Engineer: The target is the immunity protein Imm1 from Cyanobacteriota: MFISEFSVEDWQGNQNKGSVQPAREWQQIEIAINQLDGNHRTLVTLESEGETHMAIGGGEDKYLVYLTFDNEQFHYVVEPSNPNGDESLVVGGQVGIYPAKLCVDKDTAMKAAKTFAELGAMEKSVIWERDGVAEPV

The starting minibinder is: MIITLRPRYEGHRVTIDIVLVPIPPGEDDDPNNPPDGEDDAYVYVYLYVDGELVLVYQIDFVVDAADPDQLKRLSRAVLRQLPAAIIRARRQ

The two are predicted to dock like this:
Amino acid sequence: MFISEFSVEDWQGNQNKGSVQPAREWQQIEIAINQLDGNHRTLVTLESEGETHMAIGGGEDKYLVYLTFDNEQFHYVVEPSNPNGDESLVVGGQVGIYPAKLCVDKDTAMKAAKTFAELGAMEKSVIWERDGVAEPV
Amino acid sequence: MIITLRPRYEGHRVTIDIVLVPIPPGEDDDPNNPPDGEDDAYVYVYLYVDGELVLVYQIDFVVDAADPDQLKRLSRAVLRQLPAAIIRARRQ
Repeated sequence: MFISEFSVEDWQGNQNKGSVQPAREWQQIEIAINQLDGNHRTLVTLESEGETHMAIGGGEDKYLVYLTFDNEQFHYVVEPSNPNGDESLVVGGQVGIYPAKLCVDKDTAMKAAKTFAELGAMEKSVIWERDGVAEPV
Repeated sequence: MIITLRPRYEGHRVTIDIVLVPIPPGEDDDPNNPPDGEDDAYVYVYLYVDGELVLVYQIDFVVDAADPDQLKRLSRAVLRQLPAAIIRARRQ
């Protein structure tokens, strides 16, 4: 595994009883992402050295996914076919209104997470925007 | 204490100042019962886009300013909310 650790949440009221766990195999992270429900579990982070990490937030059928190597440039997974507008997500226990293009489905989130978790790379079969800017065709 | 973050978003240079304001002893107006060994702080976020202040908000939880893990998590929480904060700023 390229990543060394991952975090999960466990919100009980206003307290997060979540944990950080060693990342040994993909199935651990697949289970964690499947458990995201937009309520008690609203964020999974995949951790490597330095500032390199991926965040998978939300749950059920809508996910925010970003990857950063430096906390300055952010690579967002996008679904360009989503209608223009905004959608509500719960990420890290906090409700927010996000551009609909940033709200991707579970299969898309899983593909992006797996490639980063195992290889430290950006999955080529999903669409990325750097810093929230639509890329030219 | 101020933590400054400089992400990029939507072709803009963004500056985020996370301002940690120490909580006085006796959090509920009881100065005679100070917390032991605590560096708890309220958290305010100042969002600048291309040098212009566009949003100020308070994080709804308390942070121990002496705990590096909490400061790292706070910085990441603020960065994660950036797309939502920009929408909030535009709606004002």

How does it sit?

Analyst: All structures and outcomes here are computed, not measured. The binder's first helix lays Leu79, Arg80, Pro83 and Ala84 across an aromatic surface formed by target Tyr66, Phe74, Tyr76 and Tyr98. On either side, binder Arg76 and Arg91 form salt bridges with target Glu47 and Asp86. The binder's second strand adds contacts through Arg8 and Tyr9.

Engineer: Binder Leu79 rests against target Asn71 and Phe74. What does Leu79Phe do?

Analyst: Predicted affinity falls sharply. Phenylalanine also reaches target His53 and Tyr66, but the pose shifts and neighbouring binder residues lose contacts. The ring is probably too bulky here.

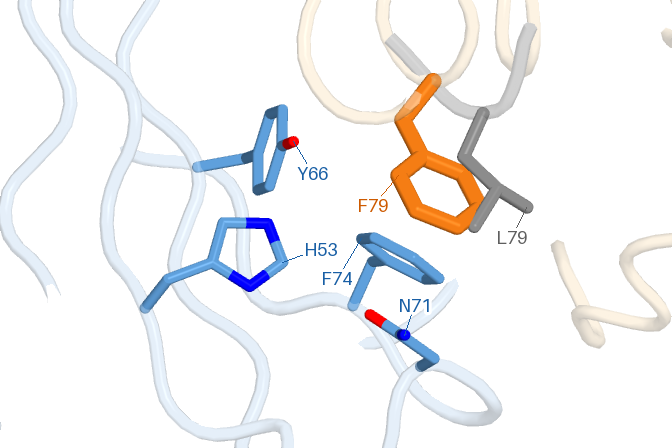
Leu79Phe, old side chain gray and new orange, with target His53, Tyr66, Asn71 and Phe74 in blue. The close-ups each come from a single predicted structure, whose polar contacts are dashed; the description keeps to bonds found in a majority of the models.

Engineer: Along the helix, Ile87 lies on target Ile97, Tyr98 and Pro99. What about Ile87Arg?

Analyst: Predicted affinity falls. Arginine gives up that packing for a salt bridge with target Asp86, apparently a poor trade.

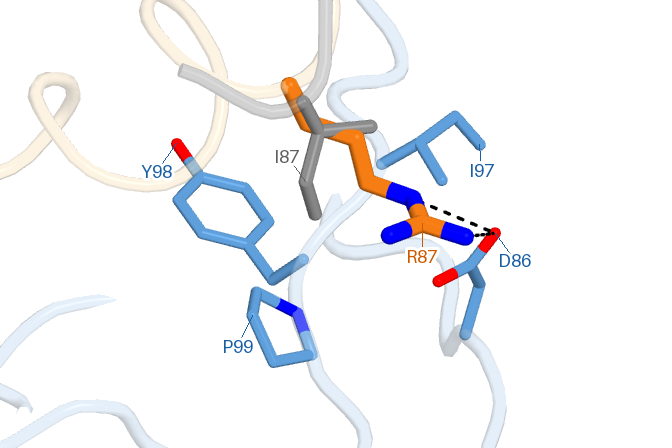
Ile87Arg with target Asp86, Ile97, Tyr98 and Pro99.

Engineer: The helix's Gln81 hydrogen-bonds to target Tyr98. How does Gln81Leu fare?

Analyst: There is a large fall in predicted affinity. No reliable binding arrangement emerges, so contacts cannot explain it.

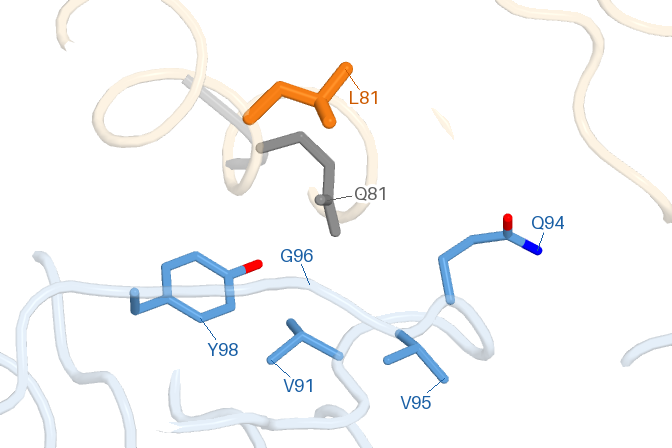
Gln81Leu beside target Val91, Gln94 and Tyr98.

Engineer: And Gln81Asp, replacing that same hydrogen-bonding side chain?

Analyst: Predicted affinity holds steady. Aspartate only grazes target Gln94 and Tyr98, suggesting that leucine's problem goes beyond a missing hydrogen bond.

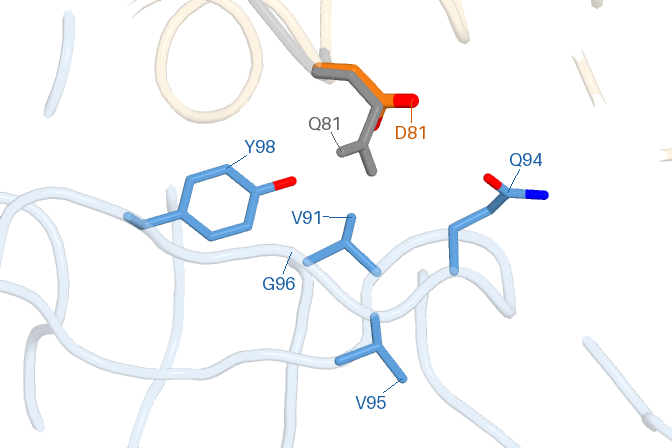
Gln81Asp beside target Val91, Gln94 and Tyr98.

Engineer: What about Ile87Asn, where isoleucine covers target Ile97 through Pro99?

Analyst: Predicted affinity rises, making this the best design so far. Asparagine hydrogen-bonds to target Asp86 and the backbone of Ile97. Its short amide seems to fit both partners, whereas arginine engages only Asp86.

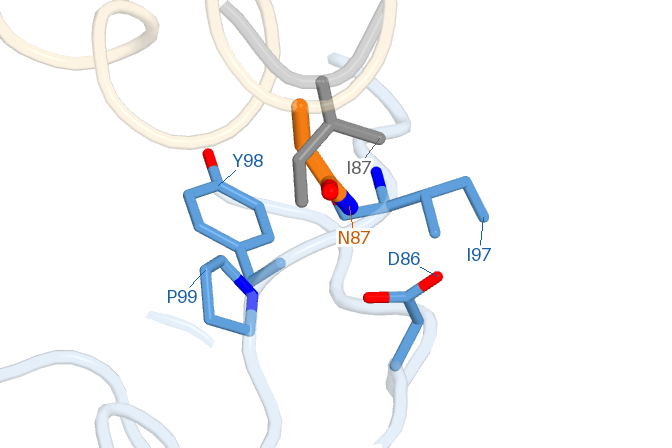
Ile87Asn with target Asp86, Ile97, Tyr98 and Pro99.

Engineer: The helix's Pro83 nestles against target Tyr76, Tyr98 and Leu102. What if we add Pro83Val?

Analyst: Predicted affinity falls steeply. Valine keeps those partners and adds target Pro99, but binder residues 8 to 10 lose polar bonds to target Asp131. The branched side chain may alter how the adjoining strand sits.

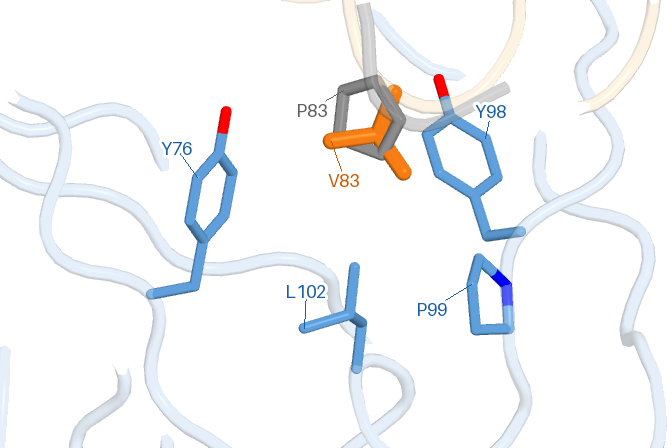
Pro83Val among target Tyr76, Tyr98, Pro99 and Leu102.

Engineer: Binder Arg80 presses on target Leu43, Tyr66 and Val91. What happens with Arg80Ala?

Analyst: Predicted affinity rises, and Ala80 is carried forward with Asn87. Alanine still touches target Tyr66, and its backbone hydrogen-bonds to target Tyr98. A methyl group probably spares the cost of burying a charge in this largely hydrophobic patch.

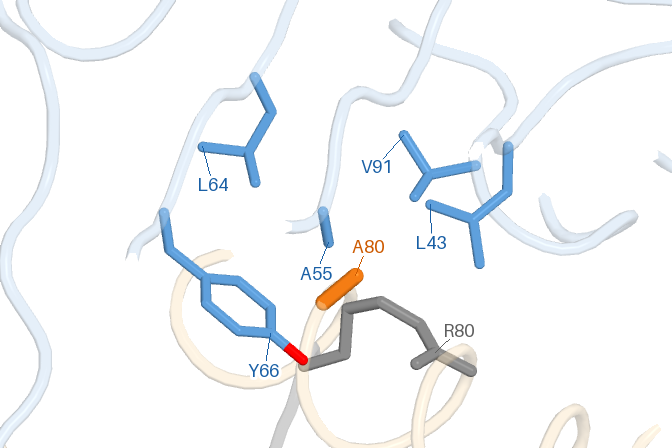
Arg80Ala facing target Leu43, Tyr66 and Val91.

Engineer: Asp29, in a binder loop, has no lasting target contact. Does Asp29Thr matter?

Analyst: Predicted affinity is about the same. Threonine finds no steady partner either, so Asp29 stays.

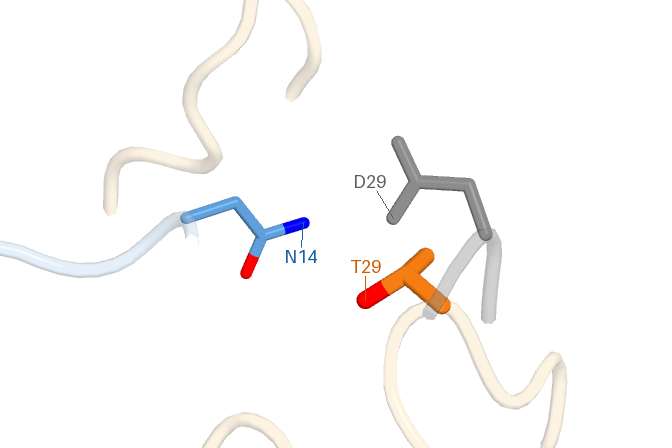
Asp29Thr near target Asn14.

Engineer: The strand's Arg8 touches target Glu72 and Asp131, bonding backbone to backbone with the former. What about Arg8His?

Analyst: It leaves predicted affinity level. Histidine preserves the backbone bond, which probably matters more than the charge.

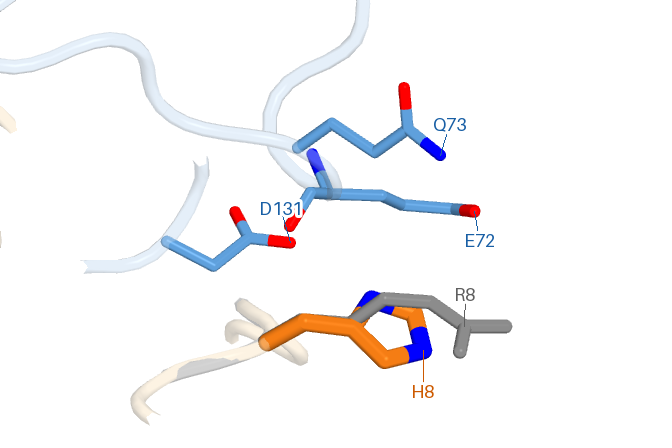
Arg8His with target Glu72, Gln73 and Asp131.

Engineer: Binder loop residue Phe61 touches target Trp11, Asn14 and Gln94, while binder Arg76 engages target Thr45, Glu47 and His53. How does Phe61Asn/Arg76Met do?

Analyst: Predicted affinity hardly moves, and neither is kept. Asparagine retains only target Trp11; methionine lies against arginine's former partners without the salt bridge and gains a backbone bond to target Tyr66. The two effects cannot be separated.

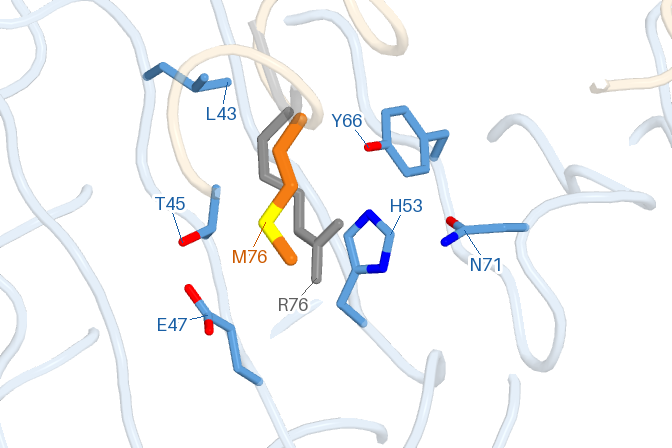
Arg76Met with target Thr45, Glu47, His53 and Tyr66.

Engineer: Binder Glu10, in a loop, shares a backbone bond with target Asp131, and the helix's Lys72 salt-bridges target Glu47. What of Glu10Gln/Lys72Ile?

Analyst: This mutant has similar predicted affinity and is set aside. Both new residues merely brush their partners, so those bonds may contribute little overall.

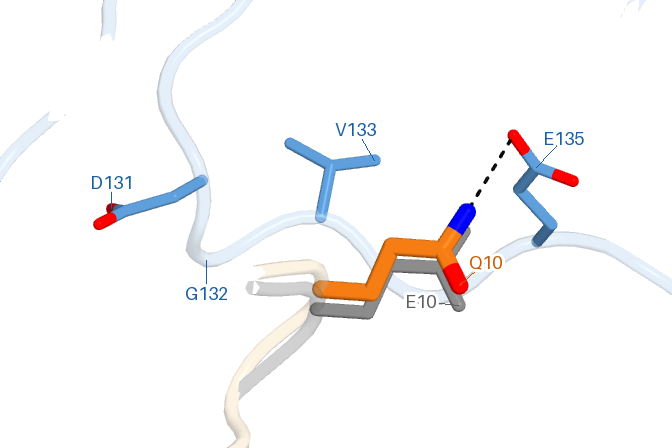
Glu10Gln near target Asp131, Gly132 and Val133.

Engineer: Binder Tyr9 leans on target Tyr76 and Asp131, and binder Arg91 pairs with target Asp86. What does Tyr9Arg/Arg91Val give?

Analyst: A fall in predicted affinity. Arg9 scarcely meets the target, and Val91 has no stable contact. Lost packing, the lost salt bridge or the newly placed charge could be responsible.

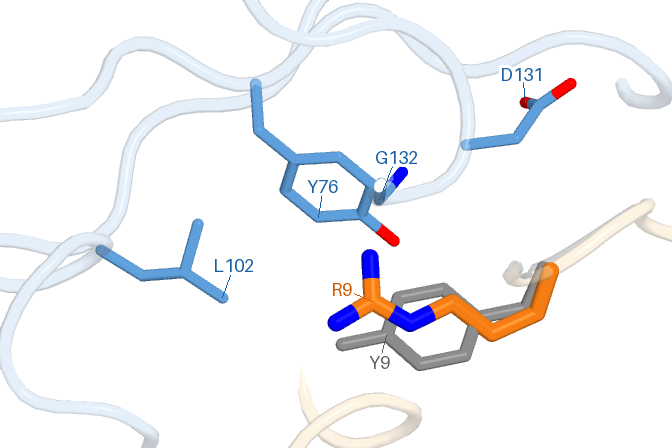
Tyr9Arg with target Tyr76, Leu102 and Asp131.

Engineer: In the binder's loops, Asp36 salt-bridges target Lys17 and Ile59 touches target Gln94. How about Asp36Leu/Ile59Leu?

Analyst: Predicted affinity rises, so both join the best design so far. Leu36 skims target Gln15, Leu59 stays on target Gln94, and binder Asp28 and Asn33 gain hydrogen bonds to target Asn14. The loop may settle more favorably, though neither substitution can be credited alone.

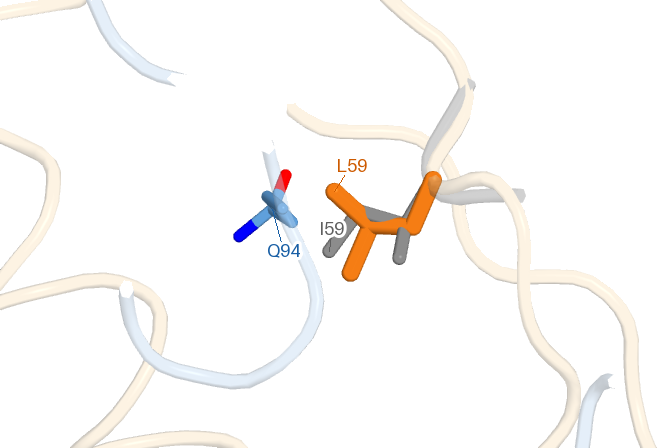
Ile59Leu beside target Gln94.

Engineer: Binder Arg8 still meets target Glu72 and Asp131. What does Arg8Met do?

Analyst: Predicted affinity is essentially unchanged. Methionine keeps both contacts and the backbone bond, again suggesting that the charge is dispensable.

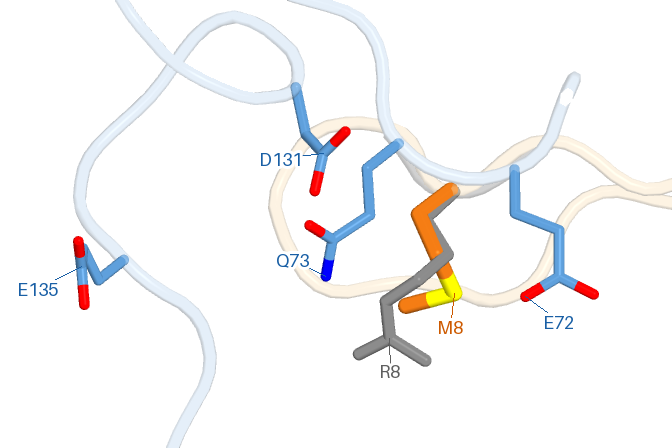
Arg8Met with target Glu72, Gln73 and Asp131.

Engineer: Binder Gln81 now hydrogen-bonds to target Tyr98 and the backbones of target Val91 and Gln94. And with Gln81Gly?

Analyst: Predicted affinity stays comparable, although glycine hardly reaches target Tyr98. With aspartate also tolerated, leucine's hydrophobic bulk near these polar groups may be what this position rejects.

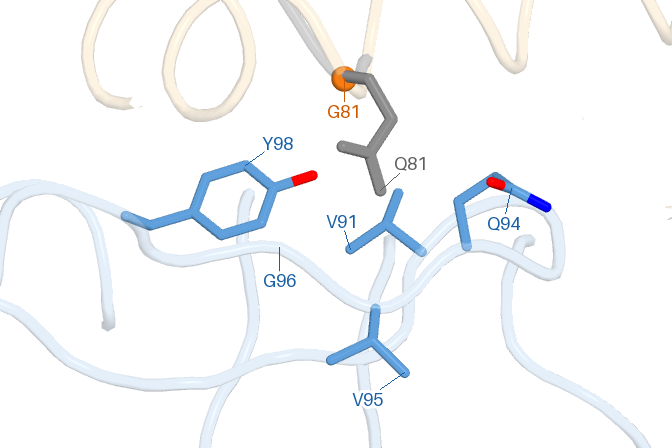
Gln81Gly beside target Val91, Gln94 and Tyr98.

Engineer: Ile2, on the binder's first strand, makes no persistent target contact. What about Ile2Val?

Analyst: Predicted affinity shows no real change. Valine likewise sits away from the interface.

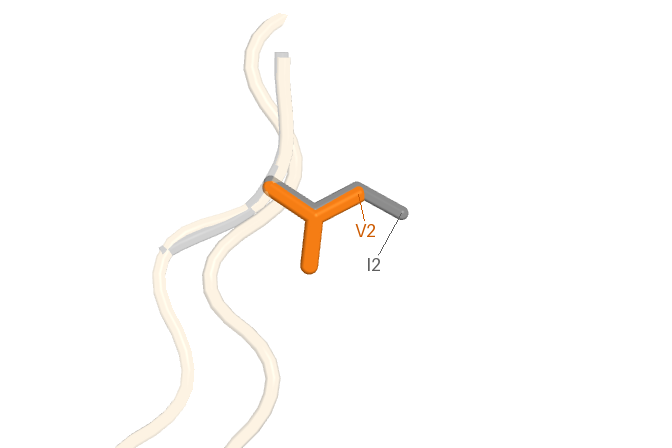
Ile2Val, with no target residue close enough to draw.

Engineer: What if Arg8Glu reverses the charge against target Glu72 and Asp131?

Analyst: Predicted affinity holds. Glutamate sits near both like charges and some neighbouring contacts disappear, but its backbone bond to target Glu72 survives, which may explain the tolerance.

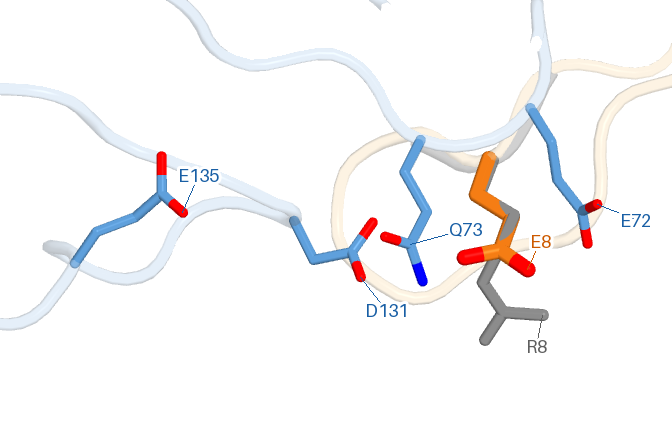
Arg8Glu with target Glu72, Gln73 and Asp131.

Engineer: Binder Tyr9 now lies against target Tyr76, Asp131 and Gly132. How does Tyr9Asn fare?

Analyst: Predicted affinity remains about level, with asparagine only brushing target Asp131. The ring seems dispensable here, perhaps offset by new hydrogen bonds from binder Asp60 to target Gln94. Losing it therefore may not explain the Tyr9Arg/Arg91Val mutant.

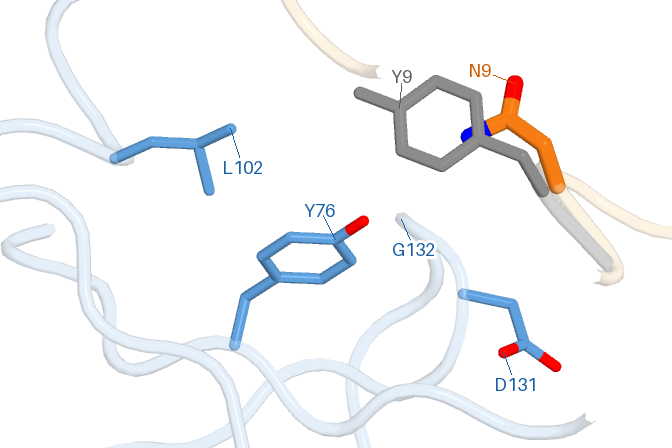
Tyr9Asn with target Tyr76, Asp131 and Gly132.

Engineer: Which design is best overall?

Analyst: Asp36Leu/Ile59Leu/Arg80Ala/Ile87Asn, with a confidently modelled interface and predicted affinity far above the start: MIITLRPRYEGHRVTIDIVLVPIPPGEDDDPNNPPLGEDDAYVYVYLYVDGELVLVYQLDFVVDAADPDQLKRLSRAVLAQLPAAINRARRQ

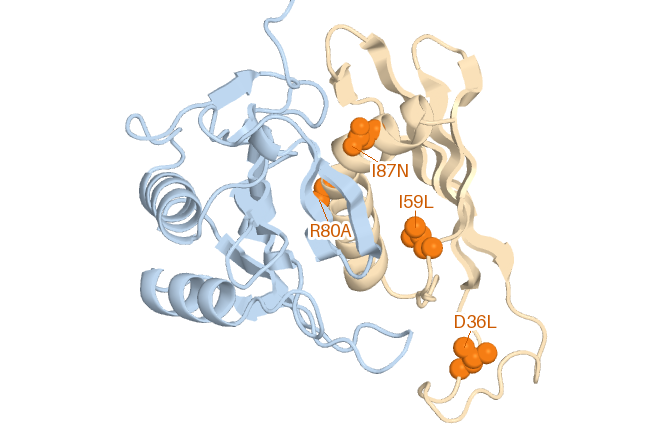
The final complex, target pale blue and binder pale orange, with side chains that differ from the start as orange spheres.

Engineer: What does this target want from a binder?

Analyst: The predictions favor a helix fitted closely to the target's aromatic surface, with leucine at binder position 79, small alanine at 80 and proline at 83. At 87, they favor a short amide reaching both target Asp86 and the backbone of target Ile97. Leucines at binder positions 36 and 59 are favored as a pair, alongside loop hydrogen bonds to target Asn14. Binder position 8 accepts varied side chains while keeping its backbone bond, and 81 tolerates glutamine, aspartate or glycine.

On the binder, the predictions argue against phenylalanine at 79, leucine at 81, valine at 83, arginine at 87, and Tyr9Arg combined with Arg91Val. Touching more of the target is no guarantee of higher predicted affinity when neighbouring contacts are lost.